The target was an AraC family transcriptional regulator from unclassified Clostridium, possibly one domain of it.

Target sequence: MFLLNQGDNIVYKACEDVLKHIDEDITLTSIANKLNISKNYLCSIFKQQTGENFLEYATRAKMERAKILLKKYDYKVY

Starting nanobody sequence: EVQLLESGGGLVQPGGSLRLSCAASGRPIIFLDIAWFRQAPGKERELVSEIILISMINYADSVKGRFTISRDNSKNTLYLQMNSLKPEDTAVYYCNAKHHAGGLVYDYWGQGTLVTVSS

In silico complex, binder last:
């Protein structure tokens, strides 16, 4: 696989898009459109490669974002 | 199933550098939450650095600016570059991988590699 890298993987690109836009409304449909693939195909390969469905992944991402925000709030409360 | 094998530990003087490697097999690490932990004698295992959610990188405050986590997905290998080493960095360093599937978390650990920082 000499020509492949992490940037070529469709699921990797979908995850990057989630993290870049974590503070926005993120849908499987919007990501599939950006990647020029069907929603059903993205749903299937996402689960196959990550082990999570898209909602589970997005929820984990939002929870990690929330932890970062809570840490900033703690620094401002003295 | 995921298997992890650490290497690169050793004896180094304060201010020195080491690069740890963790070769993974069984699953592509790009889709795993992957991390370095360490355990000093008499202390609990603590997180050093992690790559989670594909590309979110976190560091313990004690190592920020000195340690760099990275991965090479084509070699299925996780790395930890450790610079400006201090005696308090002395510990066994463990590679960890977590796979999130079906609402469960599958947790995998390597055997560890010893890092000793002393003059």
């Amino acid at each position: 696989m000499f020509l492949l890298n992490q940037g070529d993987n469709i699921v990797y690109k979908a995850c990057e898009d989630v993290l870049k836009h974590i503070d926005e409304d993120i849908t499987l449909t919007s990501i599939a459109n950006k990647l020029n693939i069907s929603k059903n195909y993205l749903c299937s390969i996402f689960k196959q490669q990550t082990g999570e469905n898209f909602l589970e992944y997005a929820t984990r991402a939002k929870m990690e974002r929330a932890k970062i925000l809570l840490k900033k709030y703690d620094y401002k409360v003295y | 199933e995921v298997q992890l094998l650490e290497s690169g530990g050793g004896l180094v003087q304060p201010g020195g550098s080491l690069r740890l490697s963790c070769a993974a097999s069984g699953r592509p690490i790009i889709f795993l939450d992957i991390a370095w932990f360490r355990q000093a004698p008499g202390k609990e295992r603590e997180l050093v650095s992690e790559i989670i959610l594909i590309s979110m990188i976190n560091y313990a405050d004690s190592v920020k600016g000195r340690f760099t986590i990275s991965r090479d997905n084509s070699k299925n290998t996780l790395y930890l570059q450790m610079n400006s080493l201090k005696p308090e960095d002395t510990a066994v360093y463990y590679c960890n991988a977590k796979h999130h599937a079906g609402g469960l978390v599958y947790d995998y650990w390597g055997q560890g590699t010893l890092v000793t920082v002393s003059s």

Every structure and every binding outcome below was computed by a structure prediction model; nothing was measured in an assay.

## Step 1: I52V

The first edit was I52V, in CDR2 of the binder, and it reduced predicted binding. Residues are numbered sequentially along each chain. In the starting design, binder I52 rested against E64, a helical residue of the target. V52 kept only a marginal contact there. Binder D61 gained a hydrogen bond to target Y75, but this did not offset the loss. A likely reason is size: valine is one carbon shorter than isoleucine and covers less of the E64 side chain. The starting design remained the baseline.

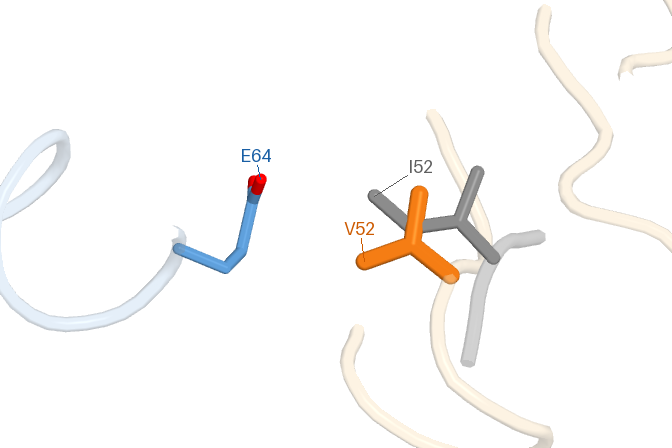
Close-up of I52V, with the old side chain in gray, the new one in orange and target residue E64 in blue. The close-ups each come from a single predicted structure, whose polar contacts are dashed; a bond that most other predictions lack is treated as absent in the text.

## Step 2: H100Y

The edit H100Y, in CDR3, left predicted binding essentially unchanged. Binder H100 had lain against target residues E52 and R60, and Y100 occupied the same place against the same two. Both side chains are aromatic rings with some polar character, which may be why one could stand in for the other. The edit was not carried forward, and H100 stayed in the baseline.

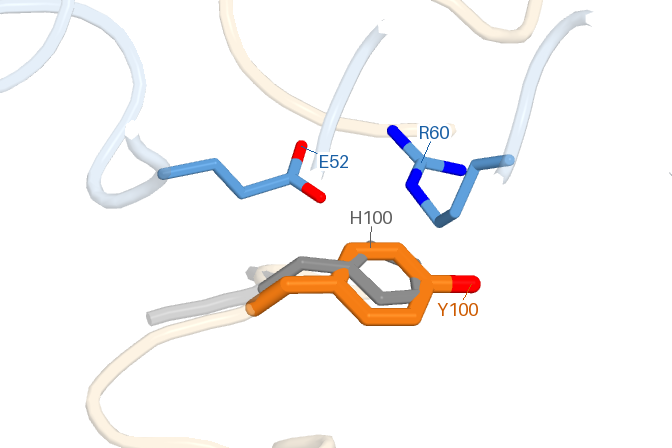
Close-up of H100Y beside target residues E52 and R60.

## Step 3: S55V

With S55V, in CDR2, the design was predicted to bind more tightly. Binder S55 had made only slight contact with target Y12 and L19. V55 nestled among Y12, C15, E16 and L19, a patch formed by the target's helices. The contact between binder I30 and target Y12 was lost, yet the balance was still favorable. The probable reason is that valine, unlike small and polar serine, offers a nonpolar surface to a largely nonpolar patch. S55V was carried forward and became part of the new baseline.

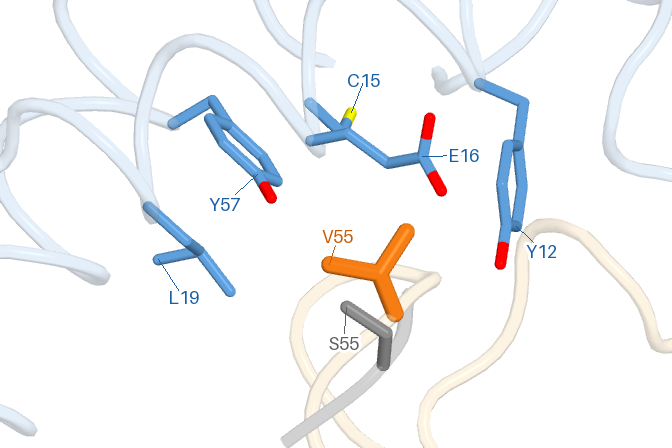
Close-up of S55V with target residues Y12, C15, E16, L19 and Y57.

## Step 4: I52V

I52V was tried again, now alongside V55, and predicted binding was again reduced. I52 had still been in contact with target E64 in the new baseline; V52 held no lasting contact with the target at all. The result agreed with the earlier attempt, and the same inference applies: the shorter side chain appears to give up contact that isoleucine supplies. I52 was retained.

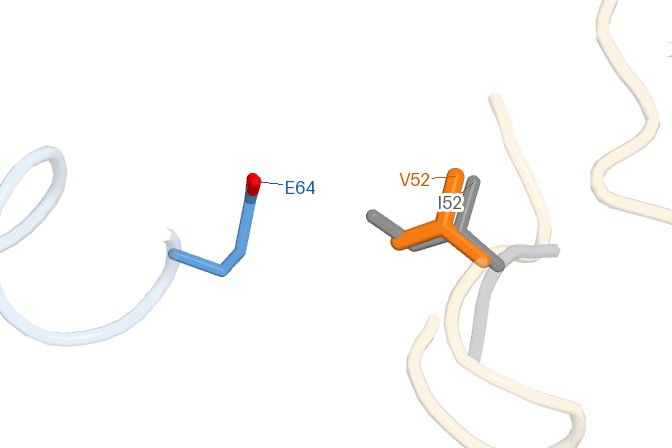
Close-up of I52V, tried in the presence of V55, with target residue E64.

## Step 5: D33A + V55L + M56K

Three edits were made together, D33A in CDR1 and V55L and M56K in CDR2, and predicted binding was greatly reduced. Binder D33 had formed a salt bridge with target R60, which A33 could not replace because alanine carries no charge. L55 touched the same four target residues as V55 had. M56 had sat against L19 and E64, whereas K56 only grazed L19 and I68. A hydrogen bond from binder H100 to target R60 also disappeared. The lost salt bridge is a plausible contributor, but this step could not divide the blame among the three edits. None was kept.

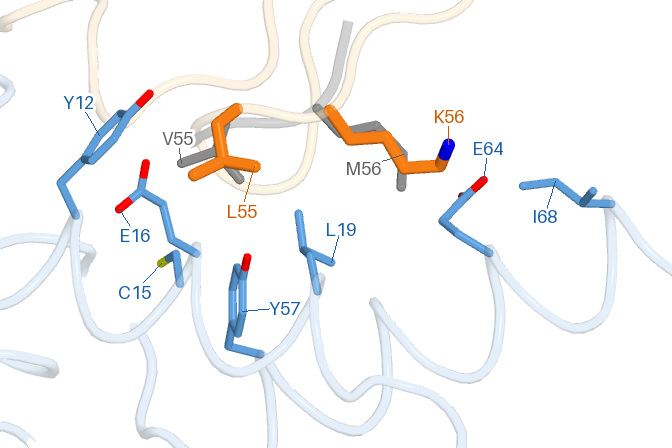
Close-up of V55L and M56K with target residues Y12, C15, E16, L19, Y57, E64 and I68.

## Step 6: D33S

The single edit D33S, in CDR1, made the design bind more weakly by prediction. It replaced the aspartate that paired with target R60, and S33 made only faint contact with that arginine. Several contacts appeared elsewhere: binder I30 met target Y12, binder I54 met target Y57, and binder R71 formed a hydrogen bond to Y12. Binder M56, however, lost its contact with E64. The likeliest reason for the decline is charge, since serine is polar but cannot form a salt bridge with arginine. D33 stayed in the baseline.

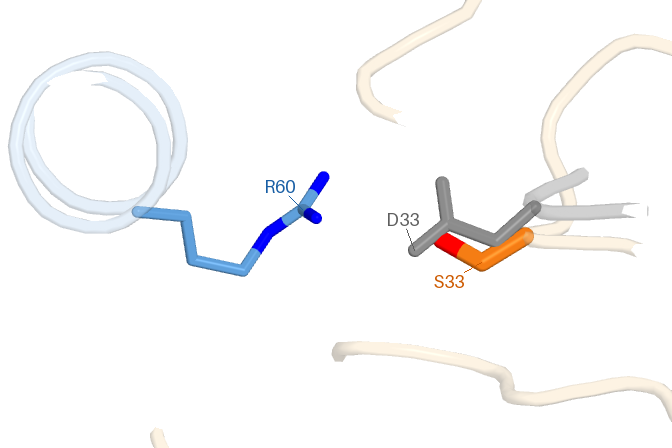
Close-up of D33S beside target residue R60.

## Step 7: F31L + M56E + A101F

The combination of F31L in CDR1, M56E in CDR2 and A101F in CDR3 greatly reduced predicted binding. F31 had covered target Q49 and T50, while L31 reached only T50. E56 exchanged the M56 contacts with L19 and E64 for a salt bridge with target R65. A101 had rested on target G51, but the much bulkier F101 found no stable contact. The whole binder also shifted on the target, and H100 lost its hydrogen bond to R60, while R71 gained one to Y12. Because the pose moved and three residues changed at once, no single edit can be held responsible. The baseline was unaltered.

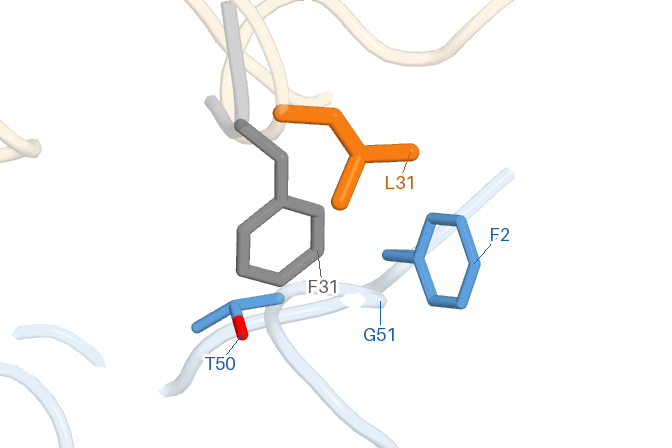
Close-up of F31L, with the old binder laid onto the new pose, and target residues F2, T50 and G51.

## Step 8: F31I + L53V + G103D

F31I in CDR1, L53V in CDR2 and G103D in CDR3 were introduced together, and predicted binding was reduced. I31 made much lighter contact with target Q49 and T50 than F31 had. V53 kept the backbone hydrogen bond to target Y57 and the contacts with Y57, R60 and A61, but no longer reached E64. G103 had lightly touched target E56; D103 did not hold even that. Binder A101 also lost its contact with G51. The smaller side chains at 31 and 53 probably covered less of the target, though their separate effects remain unknown. None of the edits entered the baseline.

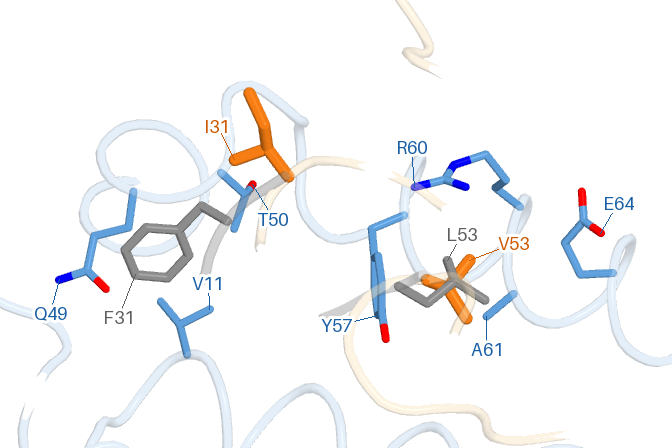
Close-up of F31I and L53V with target residues V11, Q49, T50, Y57, R60, A61 and E64.

## Step 9: A101S

For A101S, in CDR3, predicted binding was about unchanged. Binder A101 had rested against target G51, and S101 kept only a light touch on it. The weaker contact had no visible cost, which suggests that this small contact contributed little. A101 was kept.

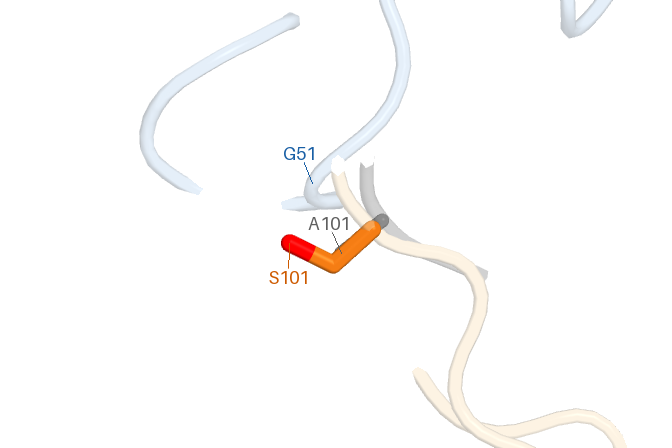
Close-up of A101S beside target residue G51.

## Step 10: I54T

The edit I54T, in CDR2, improved predicted binding. Both I54 and T54 lay against target Y12 and C15, so the contacts at the edited position do not explain the gain. Changes appeared nearby instead: binder I30 regained contact with Y12, and binder M56 reached target I68. These may have helped, but the reason remains uncertain. I54T joined S55V in the baseline.

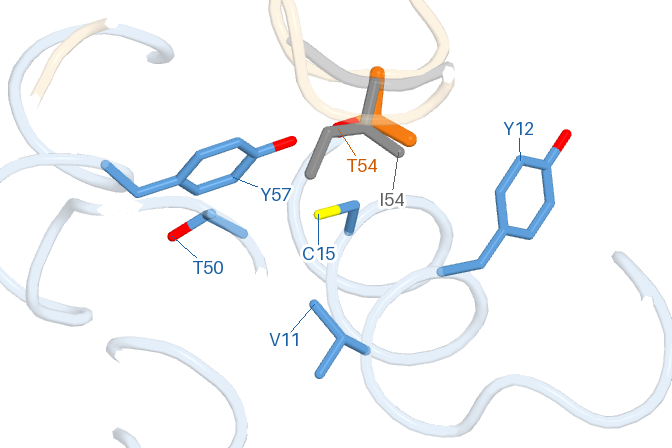
Close-up of I54T with target residues V11, Y12, C15, T50 and Y57.

## Step 11: F31W + M56K + H100Y

F31W in CDR1, M56K in CDR2 and H100Y in CDR3 were made together, and the design was predicted to bind more tightly. F31 had covered target V11, Q49 and T50. W31 touched these and also N9 and Y12, and its side chain formed a hydrogen bond to the backbone of Q49. K56 kept contact with L19 and E64 but gave up I68. Y100 met the same residues, E52 and R60, as H100 had. The larger aromatic surface of tryptophan was the clearest change, though this step alone could not separate it from the others. All three edits were carried into the new baseline.

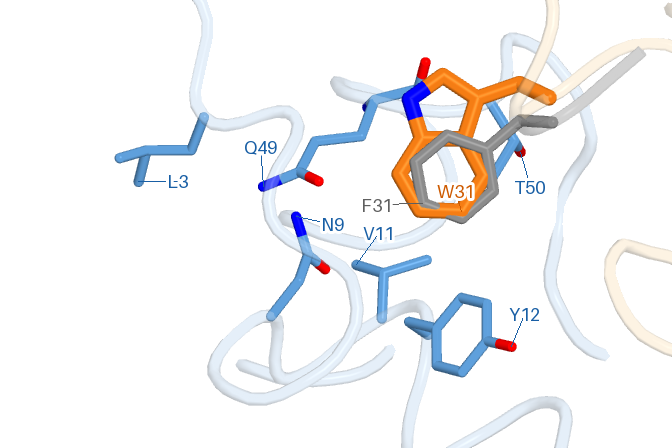
Close-up of F31W with target residues L3, N9, V11, Y12, Q49 and T50.

## Step 12: P28N + V55D + Y100H

P28N in CDR1, V55D in CDR2 and Y100H in CDR3 together caused a large reduction in predicted binding. Position 28 had no stable target contact before or after. V55 had touched Y12, C15, E16 and L19; D55 kept only Y12, adding a hydrogen bond to it, and brought a negative charge close to target E16. H100 retained R60 but lost E52. Repulsion between D55 and E16 is a reasonable suspect, but the edits were not tested separately here. V55 and Y100 remained, as did P28.

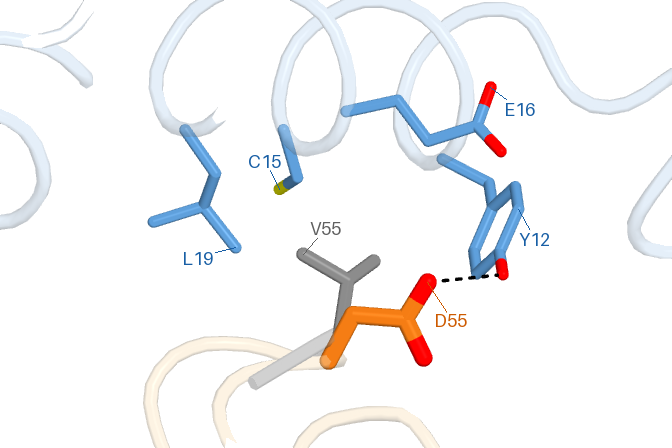
Close-up of V55D with target residues Y12, C15, E16 and L19.

## Step 13: L53F + A101N + G103R

With L53F in CDR2 and A101N and G103R in CDR3, the design was predicted to bind more weakly. F53 preserved the backbone hydrogen bond to target Y57 and the contacts of L53 with Y57, R60, A61 and E64, and even added L19. N101 formed a hydrogen bond to target K47, while R103 lost the slight contact G103 had made with E56. Yet binder I52 and K56 both came away from E64. The larger ring at 53 may have crowded these neighbors, but the three edits cannot be separated. The baseline stood.

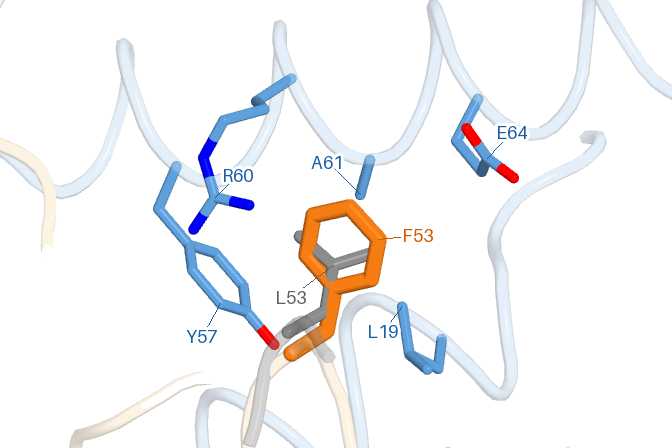
Close-up of L53F with target residues L19, Y57, R60, A61 and E64.

## Step 14: W31F

The edit W31F, which restored the original CDR1 residue, reduced predicted binding. F31 kept V11, Q49 and T50 but lost N9, Y12 and the hydrogen bond to the Q49 backbone. Elsewhere, K56 lost E64 and Y100 lost E52, while A101 regained G51. This single edit showed that tryptophan at 31 mattered in the current baseline, probably because it covers more surface than phenylalanine and can also form a hydrogen bond. W31 was retained.

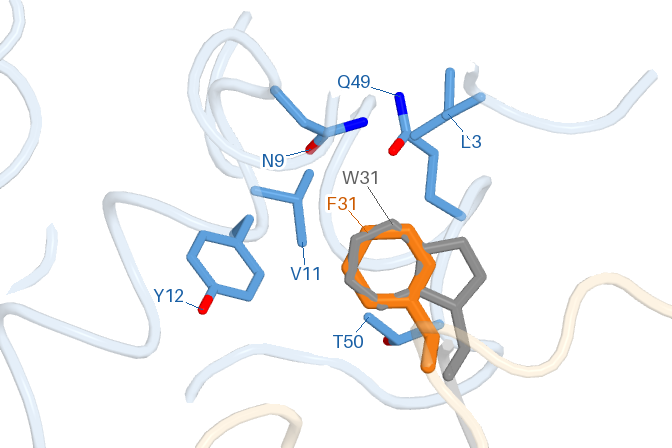
Close-up of W31F with target residues L3, N9, V11, Y12, Q49 and T50.

## Step 15: L53W

L53W, a single edit in CDR2, greatly reduced predicted binding. W53 held every contact that L53 had made, including the backbone hydrogen bond to target Y57. The losses were at its neighbors: I52 and K56 no longer met E64. Binder E50 also moved away from the like-charged E64, which should not by itself have hurt. The bulk of tryptophan may have displaced the surrounding loop. L53 stayed in place.

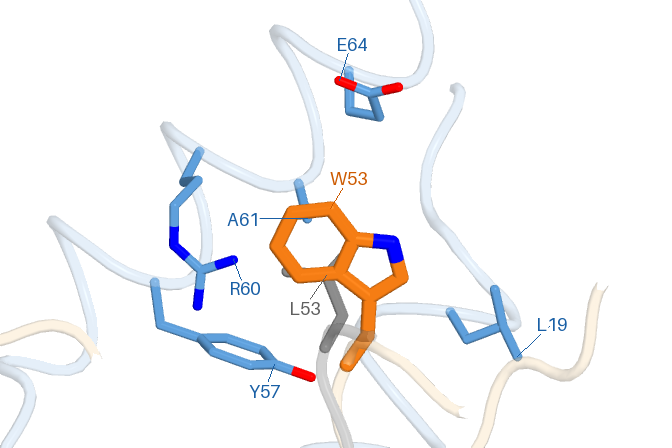
Close-up of L53W with target residues L19, Y57, R60, A61 and E64.

## Step 16: G102H

The edit G102H, in CDR3, left predicted binding about the same. G102 had made slight contact with target E56, and H102 made equally slight contact with K47 and G51. Binder H99 gained a hydrogen bond to the backbone of target T50, without evident benefit. The contacts offer no further explanation. G102 was kept.

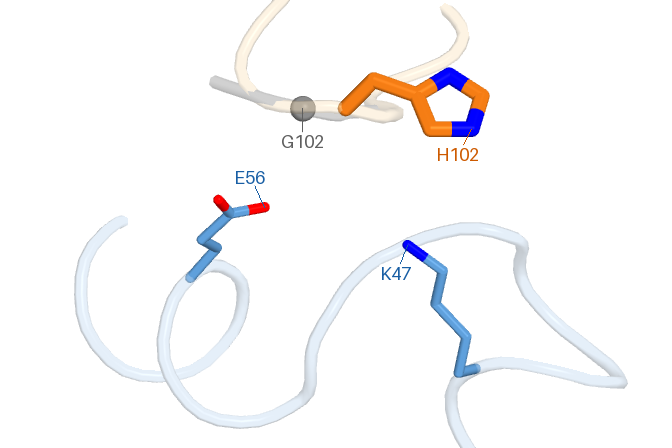
Close-up of G102H with target residues K47 and E56.

## Step 17: T54I + V55E + Y100H

T54I and V55E in CDR2 were combined with Y100H in CDR3, and predicted binding was greatly reduced. I54 touched Y12 and C15, just as T54 had. E55 kept E16 and L19 and formed a hydrogen bond to the E16 backbone, but it also set a negative charge near that glutamate and lost Y12 and C15. H100 gained a hydrogen bond to R60 while losing E52. W31 lost both its contact with Y12 and its hydrogen bond to Q49. New contacts from D61, H99 and A101 did not compensate. Like charges at E55 and E16 probably contributed, though the edits were not isolated. None was adopted.

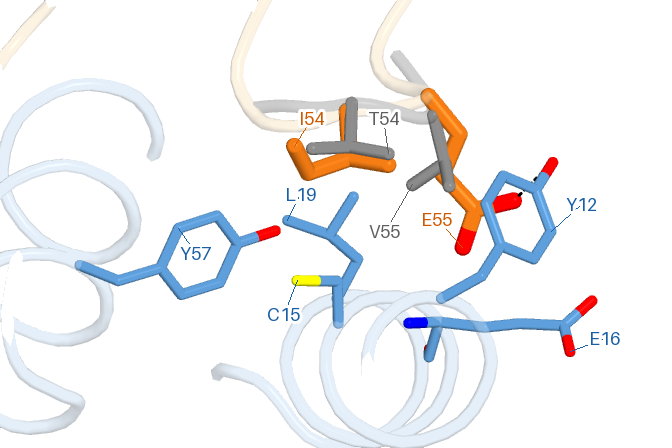
Close-up of T54I and V55E with target residues Y12, C15, E16, L19 and Y57.

## The final design

The best design was therefore the baseline set at step 11, which carried F31W, I54T, S55V, M56K and H100Y. It was predicted to bind far more tightly than the starting nanobody.

Final nanobody sequence: EVQLLESGGGLVQPGGSLRLSCAASGRPIIWLDIAWFRQAPGKERELVSEIILTVKINYADSVKGRFTISRDNSKNTLYLQMNSLKPEDTAVYYCNAKHYAGGLVYDYWGQGTLVTVSS

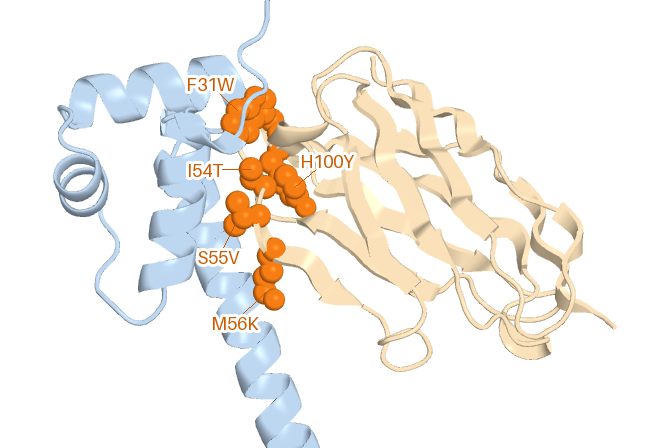
The whole final complex, with the target in pale blue, the binder in pale orange and the side chains that differ from the start as orange spheres.

## What this target wants from a binder

The predictions favor a broad aromatic side chain at binder position 31, over target N9, V11, Y12, Q49 and T50. Tryptophan did better than phenylalanine when tested alone; leucine and isoleucine appeared only in weaker combinations. At position 33 they favor aspartate, whose negative charge pairs with target R60. Serine alone weakened predicted binding, and alanine was part of a combination that did worse still.

In CDR2, position 55 suits a compact nonpolar residue against Y12, C15, E16 and L19. Valine improved on serine. Aspartate and glutamate, which came near the like-charged E16, appeared only in much weaker combinations, and leucine remains unresolved for the same reason. Isoleucine is favored over valine at 52, where it meets E64. Leucine is the safest choice at 53: tryptophan was clearly unfavorable, while valine and phenylalanine were tested only alongside other edits. Threonine was better than isoleucine at 54, for reasons the contacts do not show.

Some positions are less certain. Lysine at 56 belonged to both a stronger and a much weaker combination, so its own effect is unknown. Tyrosine and histidine were equivalent at 100 in the starting design, and later returns to histidine were never tested alone. Small changes at 101 and 102 mattered little.

Overall, the predictions favor wide aromatic cover at 31, a negative charge facing R60 and a compact nonpolar contact at 55. They advise against negative charge beside E16, trimming at 52 and excess bulk at 53. Keeping contacts at the edited residue is not enough if its neighbors lose theirs.